Redesigning a small binder for TusD, round by round

The target was TusD, the tRNA 2-thiouridine synthesizing protein D subunit, from bacteria; the chain used may be one domain of it. TusD helps pass sulfur along on its way to a modified tRNA base. The binder was a minibinder of 81 residues. Nothing here was measured: the structures came from a prediction model, and that model's own judgement of the interface, not a laboratory assay, settled how each round turned out.

Target sequence: MMSKFIIQVNGPAYGSSASVNALRFTQASLRSGHDVVCVFFYQDGVYNSTDFNLPASDEYDVVMGWKQLAALHQVSLVNCVSAALRRGIVSQQEALENGLSHWNVQSSFIMGGLGELVTGIESADRLICF

Starting design: GFIFDNRMPKKGKKLAKKFAEIARESGADIVIILAKEEDGKLEAEIYLVIGDELFIFYGPEKDVEEAYEAFKDEIKKELNQ

Backbone model:
Amino acid sequence: MMSKFIIQVNGPAYGSSASVNALRFTQASLRSGHDVVCVFFYQDGVYNSTDFNLPASDEYDVVMGWKQLAALHQVSLVNCVSAALRRGIVSQQEALENGLSHWNVQSSFIMGGLGELVTGIESADRLICF
Amino acid sequence: GFIFDNRMPKKGKKLAKKFAEIARESGADIVIILAKEEDGKLEAEIYLVIGDELFIFYGPEKDVEEAYEAFKDEIKKELNQ
Repeated sequence: MMSKFIIQVNGPAYGSSASVNALRFTQASLRSGHDVVCVFFYQDGVYNSTDFNLPASDEYDVVMGWKQLAALHQVSLVNCVSAALRRGIVSQQEALENGLSHWNVQSSFIMGGLGELVTGIESADRLICF
Repeated sequence: GFIFDNRMPKKGKKLAKKFAEIARESGADIVIILAKEEDGKLEAEIYLVIGDELFIFYGPEKDVEEAYEAFKDEIKKELNQ
């Protein structure tokens, strides 16, 4: 059986198991022949999108895991733009449009709106939230 | 880890807890259990991440329970061969 998932990540990269669990579920889904529409980072999940997560040496590097998944499977990693901007998670495009000279969203993540989440839910068989 | 949908009906929560206890025996790293009541019957969905694979069981309560037990037997046979 093949399912089509949209994955929503609400938890930050570290301090809980939410992101690691989401990453592992997404990896297992793709390895088992399922489709993933996108991974949508909402609320505190937007903190997954910056290289400024400096984990302890004994913590799994979940941000690298997301980067590798996106590169290997061509899965879009989408930040909710409003959730990101109000948390100080800013892409190059938004930074330049607002007169800022630096930004902290790394290039594997893109910015999107809740409309993209809704569209993905309509095309998917299941929404799985972490 | 274990994920549980708090929006399930009361009967669905009891079913999910029953399957959570059973699914832990599988050695799954991630267990997701969803249940809903449709036309007076409980429907369940169980997602198990074991190693690098995802296993899915869905349907009426009895069908899901039977499918899970068959899954346990099949995994044991493969590990013993």

In the starting model, the binder laid its four strands against a patch of TusD made from helix residues (N21, R24, F25, A28, S29, R31, S32), strand residues (F5 and R126 to F130) and a few loop residues, including M1 and H34. The center was greasy. The binder's I32, Y47, V49 and L54 all touched the target's F25, with L54 also reaching F5, A28 and S29, and I3 resting on F130. Around this core sat charge pairs: the binder's D29 with the target's R24, E45 with R126, and D52 with R31. The backbones of G51 and L54 hydrogen-bonded to R24 and S32. I30 lay against N21, while I56 and Y58 covered M1 at one edge. Each round below tried its mutations on the parent sequence, meaning the best design up to that point.

Round 1 combined E45D, on strand 3, with D52G, in the loop before strand 4. The pair ranked level with the parent sequence, which was kept. D45 held the salt bridge to the target's R126 despite its shorter side chain. G52 had no side chain to offer R31, so that charge pair vanished, and D29 also let go of R24. I30 meanwhile gained contact with R24 and F25, and Y47 with I128. These gains may have offset the losses, which would suggest that the D52 charge was not essential.

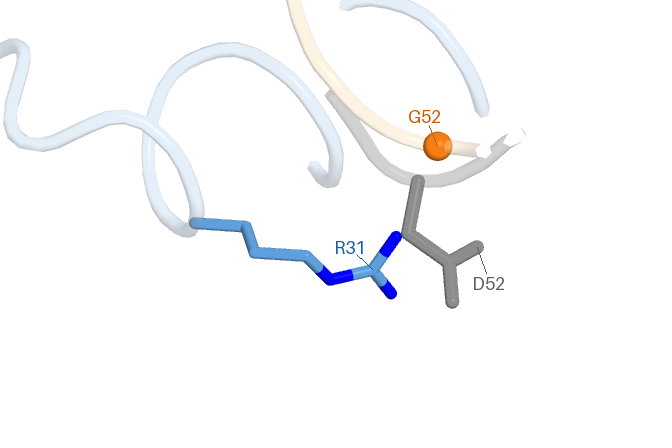
Close-up of D52G, with the old side chain in gray, the new one in orange and the target's R31 in blue. Here and below, any dashes link polar atoms that lie close in one sampled model; the text follows the consensus of the predictions, so the two can differ.

Round 2 paired E45K with L54F, on strands 3 and 4. It came out far behind the parent sequence in the prediction, and was dropped. The model settled on no placement clear enough to read the new contacts. In the parent, E45 paired with the target's R126, and a lysine there would set positive against positive. L54 filled a greasy spot among F5, F25, A28 and S29, where the bulkier phenylalanine may have fitted poorly. Either change could have done the damage.

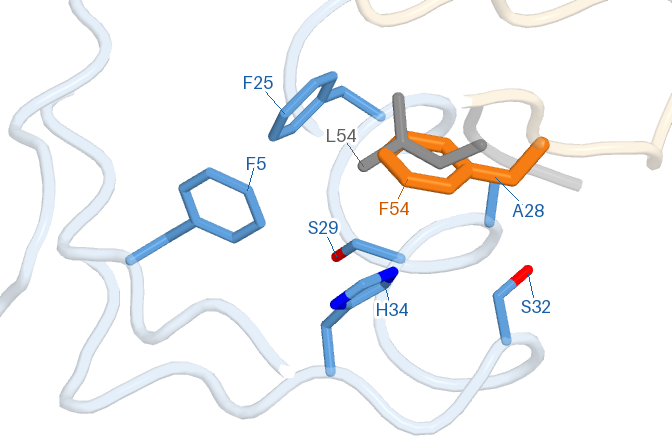
Close-up of L54F, with the target's F5, F25, A28, S29, S32 and H34.

Round 3 brought together I3W, E45D and V49A. By the model, this version was far less likely to bind, and the parent sequence stayed in place. Again the interface could not be read with confidence. I3, on strand 1, had rested on the target's F130, and V49, on strand 3, on F25 and A28. Tryptophan is much larger than isoleucine, and alanine leaves less greasy surface than valine, so both were plausible culprits. E45D looked a less likely one, having ranked level alongside D52G.

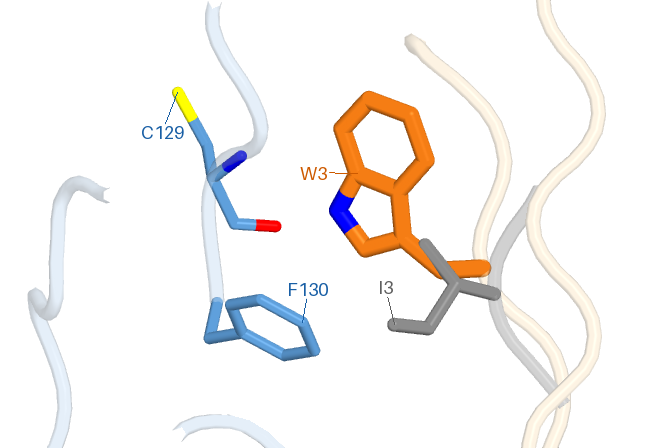
Close-up of I3W, with the target's C129 and F130.

Round 4 joined E45D to D52E. The result was a tie with the parent sequence, which was not replaced. Both new residues kept their negative charge and both kept their partners, D45 with the target's R126 and E52 with R31. Y47 also picked up I128, and I56 picked up F5 and H34, without moving the ranking. The likely reading is that either acid will serve at these two positions, since charge mattered more than length.

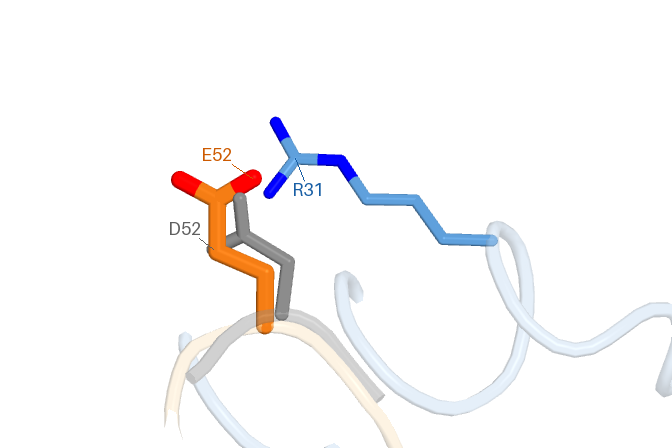
Close-up of D52E, with the target's R31.

Round 5 made I32N and Y47L, on neighboring strands 2 and 3. It ranked lower than the parent sequence, and neither mutation was carried forward. The new contacts could not be read reliably. Before the change, I32 lay on the target's F25 and F130, and Y47 on F5 and F25. Asparagine is polar and a poor match for two phenylalanines, while leucine stays greasy but gives up tyrosine's ring and hydroxyl. The shares of blame could not be separated.

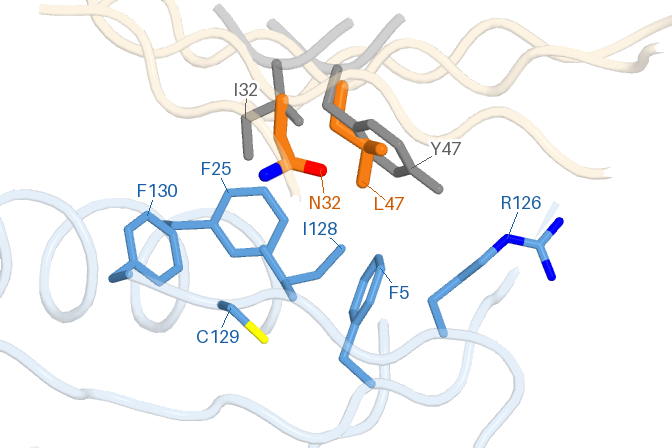
Close-up of Y47L and I32N, with the target's F5, F25, R126, I128, C129 and F130.

Round 6 put D29T on strand 2 together with V49Y on strand 3. This was expected to be a much weaker binder, so the parent sequence stood. No trustworthy picture of the altered interface emerged. D29 had formed a salt bridge with the target's R24, and threonine carries no charge to replace it. V49 had sat on F25 and A28, where a tyrosine may simply have been too large. The round did not show which loss weighed more.

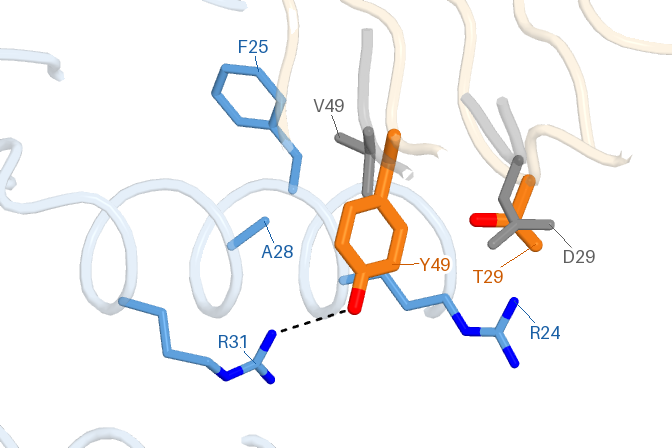
Close-up of V49Y and D29T, with the target's R24, F25, A28 and R31.

Round 7 tried E45V with D52L, replacing two acids by greasy residues. It ranked worse than the parent sequence and was set aside. V45 hardly met the target's R126, and L52 still lay against R31 but without a charge pair. D29 lost its packing on R24 as well, while I30 gained R24 and F25. Since D52G had been tolerated beside E45D, the missing acid at 45 may have been the costlier change, though leucine at 52 was not tested apart from it.

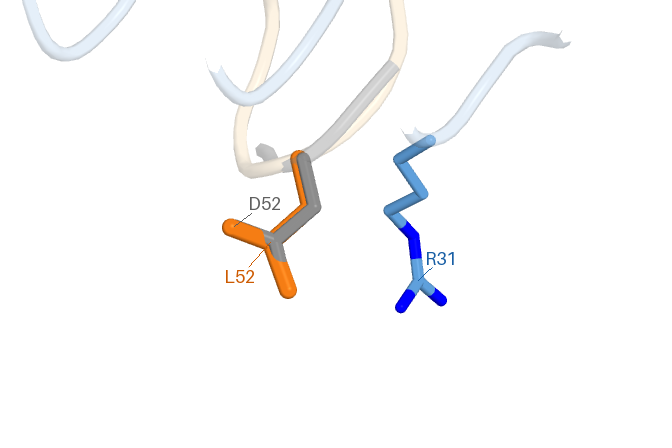
Close-up of D52L, with the target's R31.

Round 8 coupled E53N and L54M at the start of strand 4. It fell far behind the parent sequence in the prediction, and the parent remained. The contacts of the new version could not be made out. E53 had only grazed the target's A28 and S32, so it had little to lose, whereas L54 was buried among F5, F25, A28 and S29. Methionine is greasy too, but longer and more flexible, and it may have filled that space less well.

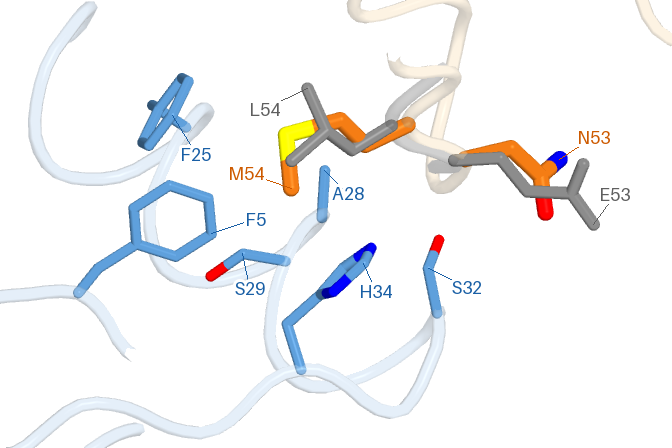
Close-up of L54M and E53N, with the target's F5, F25, A28, S29, S32 and H34.

Round 9 returned to strands 2 and 3 with I32S and Y47S. The model ranked it much lower, and the parent sequence was unchanged. No dependable contacts could be read. Both positions had faced the target's F25, with I32 also on F130 and Y47 on F5. Serine is small and polar, so two of them probably stripped greasy contact from the middle of the interface. The drop was larger than with asparagine and leucine at the same two places.

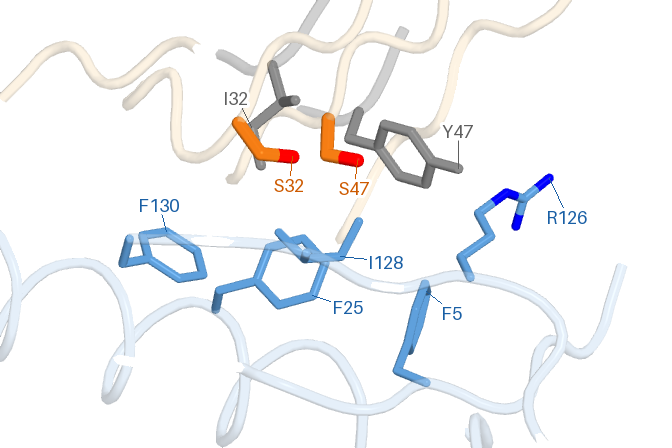
Close-up of I32S and Y47S, with the target's F5, F25, R126, I128 and F130.

Round 10 combined I32V with E45D. It came out ahead in the prediction and became the new parent sequence. V32 kept the target's F25 and F130 and added I128, while D45 kept its salt bridge with R126 and also lay against it. Y47 gained I128, and I56 gained H34. Because E45D had only tied in two earlier pairings, I32V may have supplied much of the gain, plausibly because valine is slightly smaller yet still greasy. It was never tried alone.

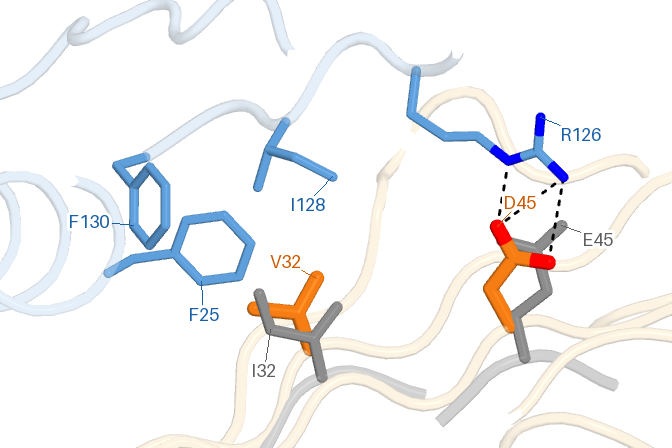
Close-up of I32V and E45D, with the target's F25, R126, I128 and F130.

Round 11 applied D5M, I30A and V32Q to this new parent. It was predicted to bind far less well, and the parent sequence held. The model gave no clear view of the result. D5, in a loop, had touched nothing steadily; I30 had lain on the target's N21, and V32 on F25, I128 and F130. Glutamine would put a polar group against those greasy residues, and alanine would shrink the contact beside it. These two seem the likelier causes, but the three were not separated.

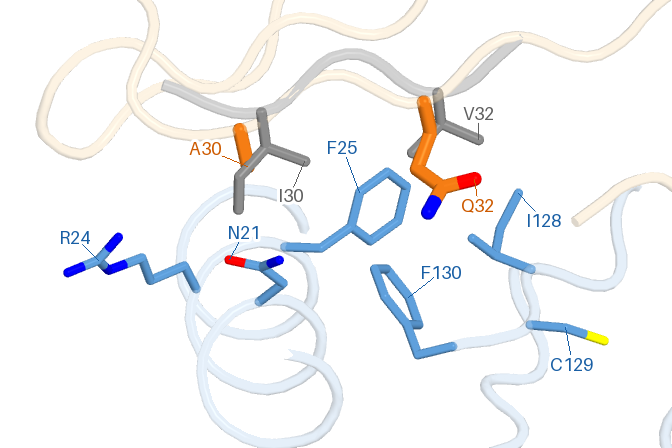
Close-up of V32Q and I30A, with the target's N21, R24, F25, I128, C129 and F130.

Round 12 set L34F, on strand 2, beside L54F, on strand 4. It ranked far worse, and the parent sequence was kept. This time the contacts could be read, and they looked generous: F34 lay on the target's R126 and I128, and F54 kept all of L54's neighbors while adding H34. On the other side, D52 lost R31 and Y47 traded I128 for R126. Those losses seem too small to account for so large a fall, so the contacts leave it mostly unexplained.

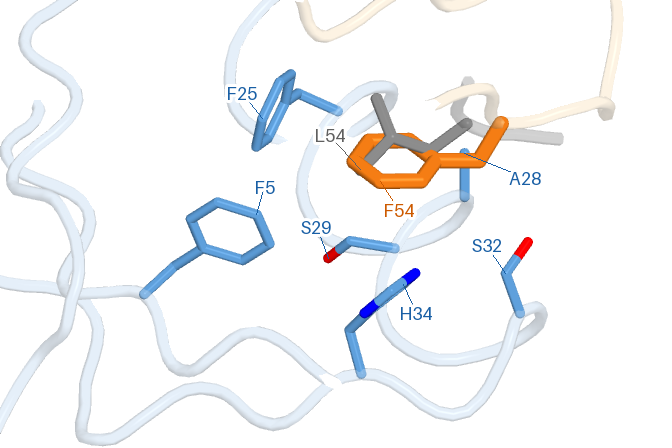
Close-up of L54F, with the target's F5, F25, A28, S29, S32 and H34.

Round 13 matched D52E with I56V. The two versions ranked about equally, and the parent sequence was retained. E52 again kept its salt bridge with the target's R31, as it had before. V56, on strand 4, made only faint contact with H34, where I56 had rested more fully. Valine is one carbon shorter, which may explain the looser touch, and that edge of the interface seemed able to spare it.

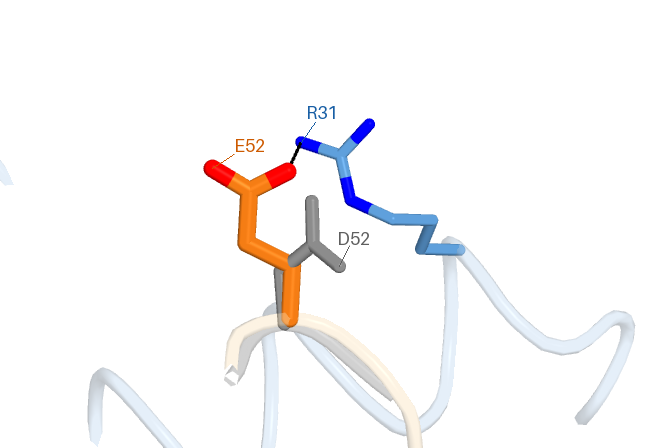
Close-up of D52E, with the target's R31.

Round 14 introduced D5Q and K36T. It was more likely to bind, by the model, and took over as the parent sequence. Neither new residue touched the target steadily. K36, on strand 2, had stood near the target's R126, positive beside positive, and threonine removed that repulsion. This is the plainest explanation on offer, although D5Q also took away a negative charge and its share cannot be told apart.

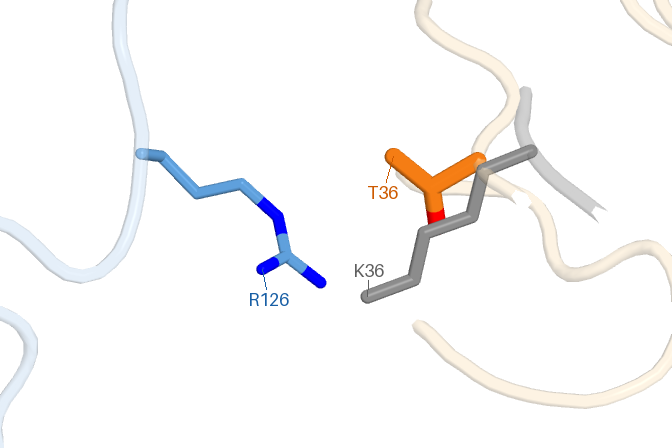
Close-up of K36T, with the target's R126.

Round 15 tested I22F, in the first helix, with Y58E, on strand 4. It ranked below the parent sequence and went no further. Position 22 had no steady contact with the target before or after. E58 still lay against the target's M1, as Y58 had, but a charged side chain is a poorer companion for methionine than an aromatic ring. That may account for the drop, unless I22F disturbed the binder itself.

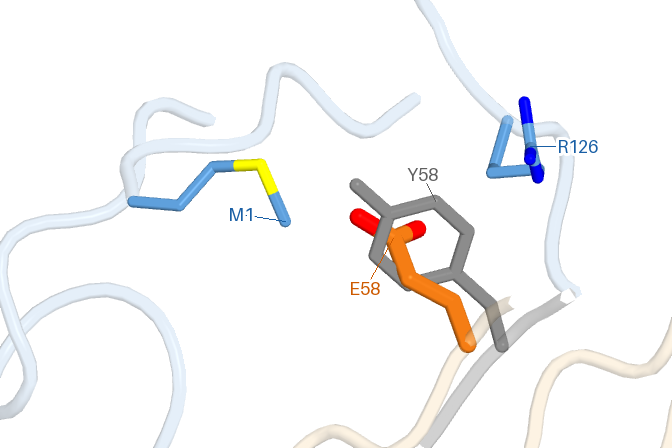
Close-up of Y58E, with the target's M1 and R126.

Round 16 made three mutations at once: N6P, L34Q and I75V. It ranked higher, and the new version became the parent sequence. P6 settled on the target's C129, where N6 had only brushed L127 and C129. Q34 gave up L34's contact with R126, yet Y47 now hydrogen-bonded to that arginine, and I3 gained N21. V32 lost I128 and I56 lost M1. Position 75 touched nothing on the target. The firmer contact from proline may have helped, but the credit belongs to the three together.

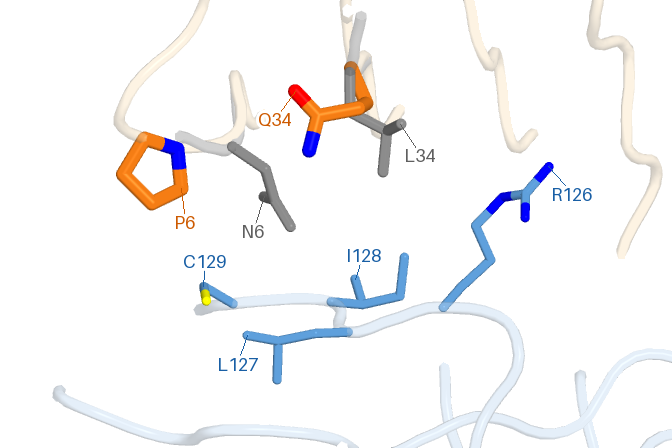
Close-up of N6P and L34Q, with the target's R126, L127, I128 and C129.

Round 17 joined M8I, in a loop, to Y58E. It was expected to be a far weaker binder, and the parent sequence stayed. E58 formed a salt bridge with the target's R126 and gave up M1, while Q34 hydrogen-bonded to the backbone of L127. Position 8 met nothing on the target in either version. So a new charge pair did not rescue the design; R126 already had D45, which may have made a second acid redundant. The size of the fall is not explained by the contacts.

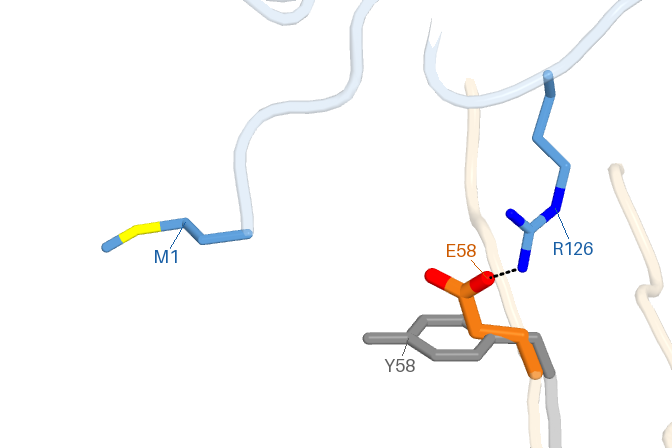
Close-up of Y58E, with the target's M1 and R126.

The best design was therefore the one from round 16, and it ranked far better than the starting design. It carried D5Q, N6P, I32V, L34Q, K36T, E45D and I75V. In its model, Q5 also lay on the target's I128 and C129, with its side chain hydrogen-bonded to the backbone of C129.

Final design: GFIFQPRMPKKGKKLAKKFAEIARESGADIVVIQATEEDGKLEADIYLVIGDELFIFYGPEKDVEEAYEAFKDEVKKELNQ

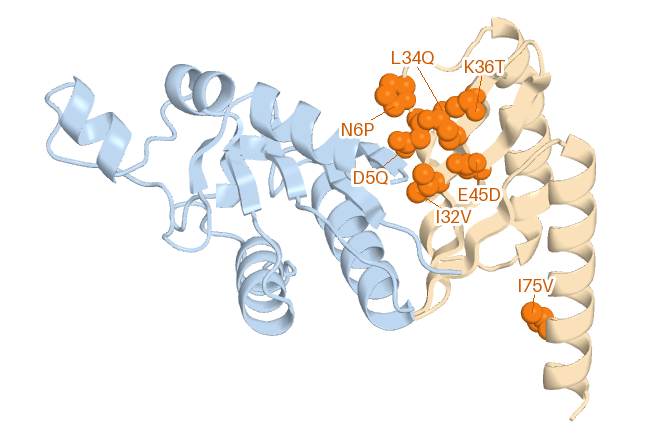
The whole final complex, with the target in pale blue, the binder in pale orange and the side chains that differ from the start as orange spheres.

What the predictions favor for this patch of TusD is a greasy center with well-placed acids around it. Positions 32, 47, 49 and 54 carried the center, against the target's F25 and its neighbors. At 32, valine or isoleucine suited, and every version with a polar residue there fell. At 54, leucine was best: phenylalanine and methionine always came with a large drop, though never tested alone. Valine at 49 and tyrosine at 47 were also worth keeping, with the same caution, as was isoleucine at 3, against F130.

The target's arginines favored negative partners. An acid at 45 faced R126, and aspartate or glutamate both served; lysine and valine there appeared only in versions that fell. D29 opposite R24 looked worth holding. Position 52, facing R31, was more forgiving, since glutamate and even glycine ranked level. Near R126, a positive charge at 36 is best avoided, and an extra acid at 58 did not pay in either attempt, so the tyrosine over M1 should stay. At the loop, glutamine at 5 and proline at 6 came with gains, each alongside other mutations. Finally, more contacts did not guarantee a better ranking, so a new contact is best weighed against the ones it displaces.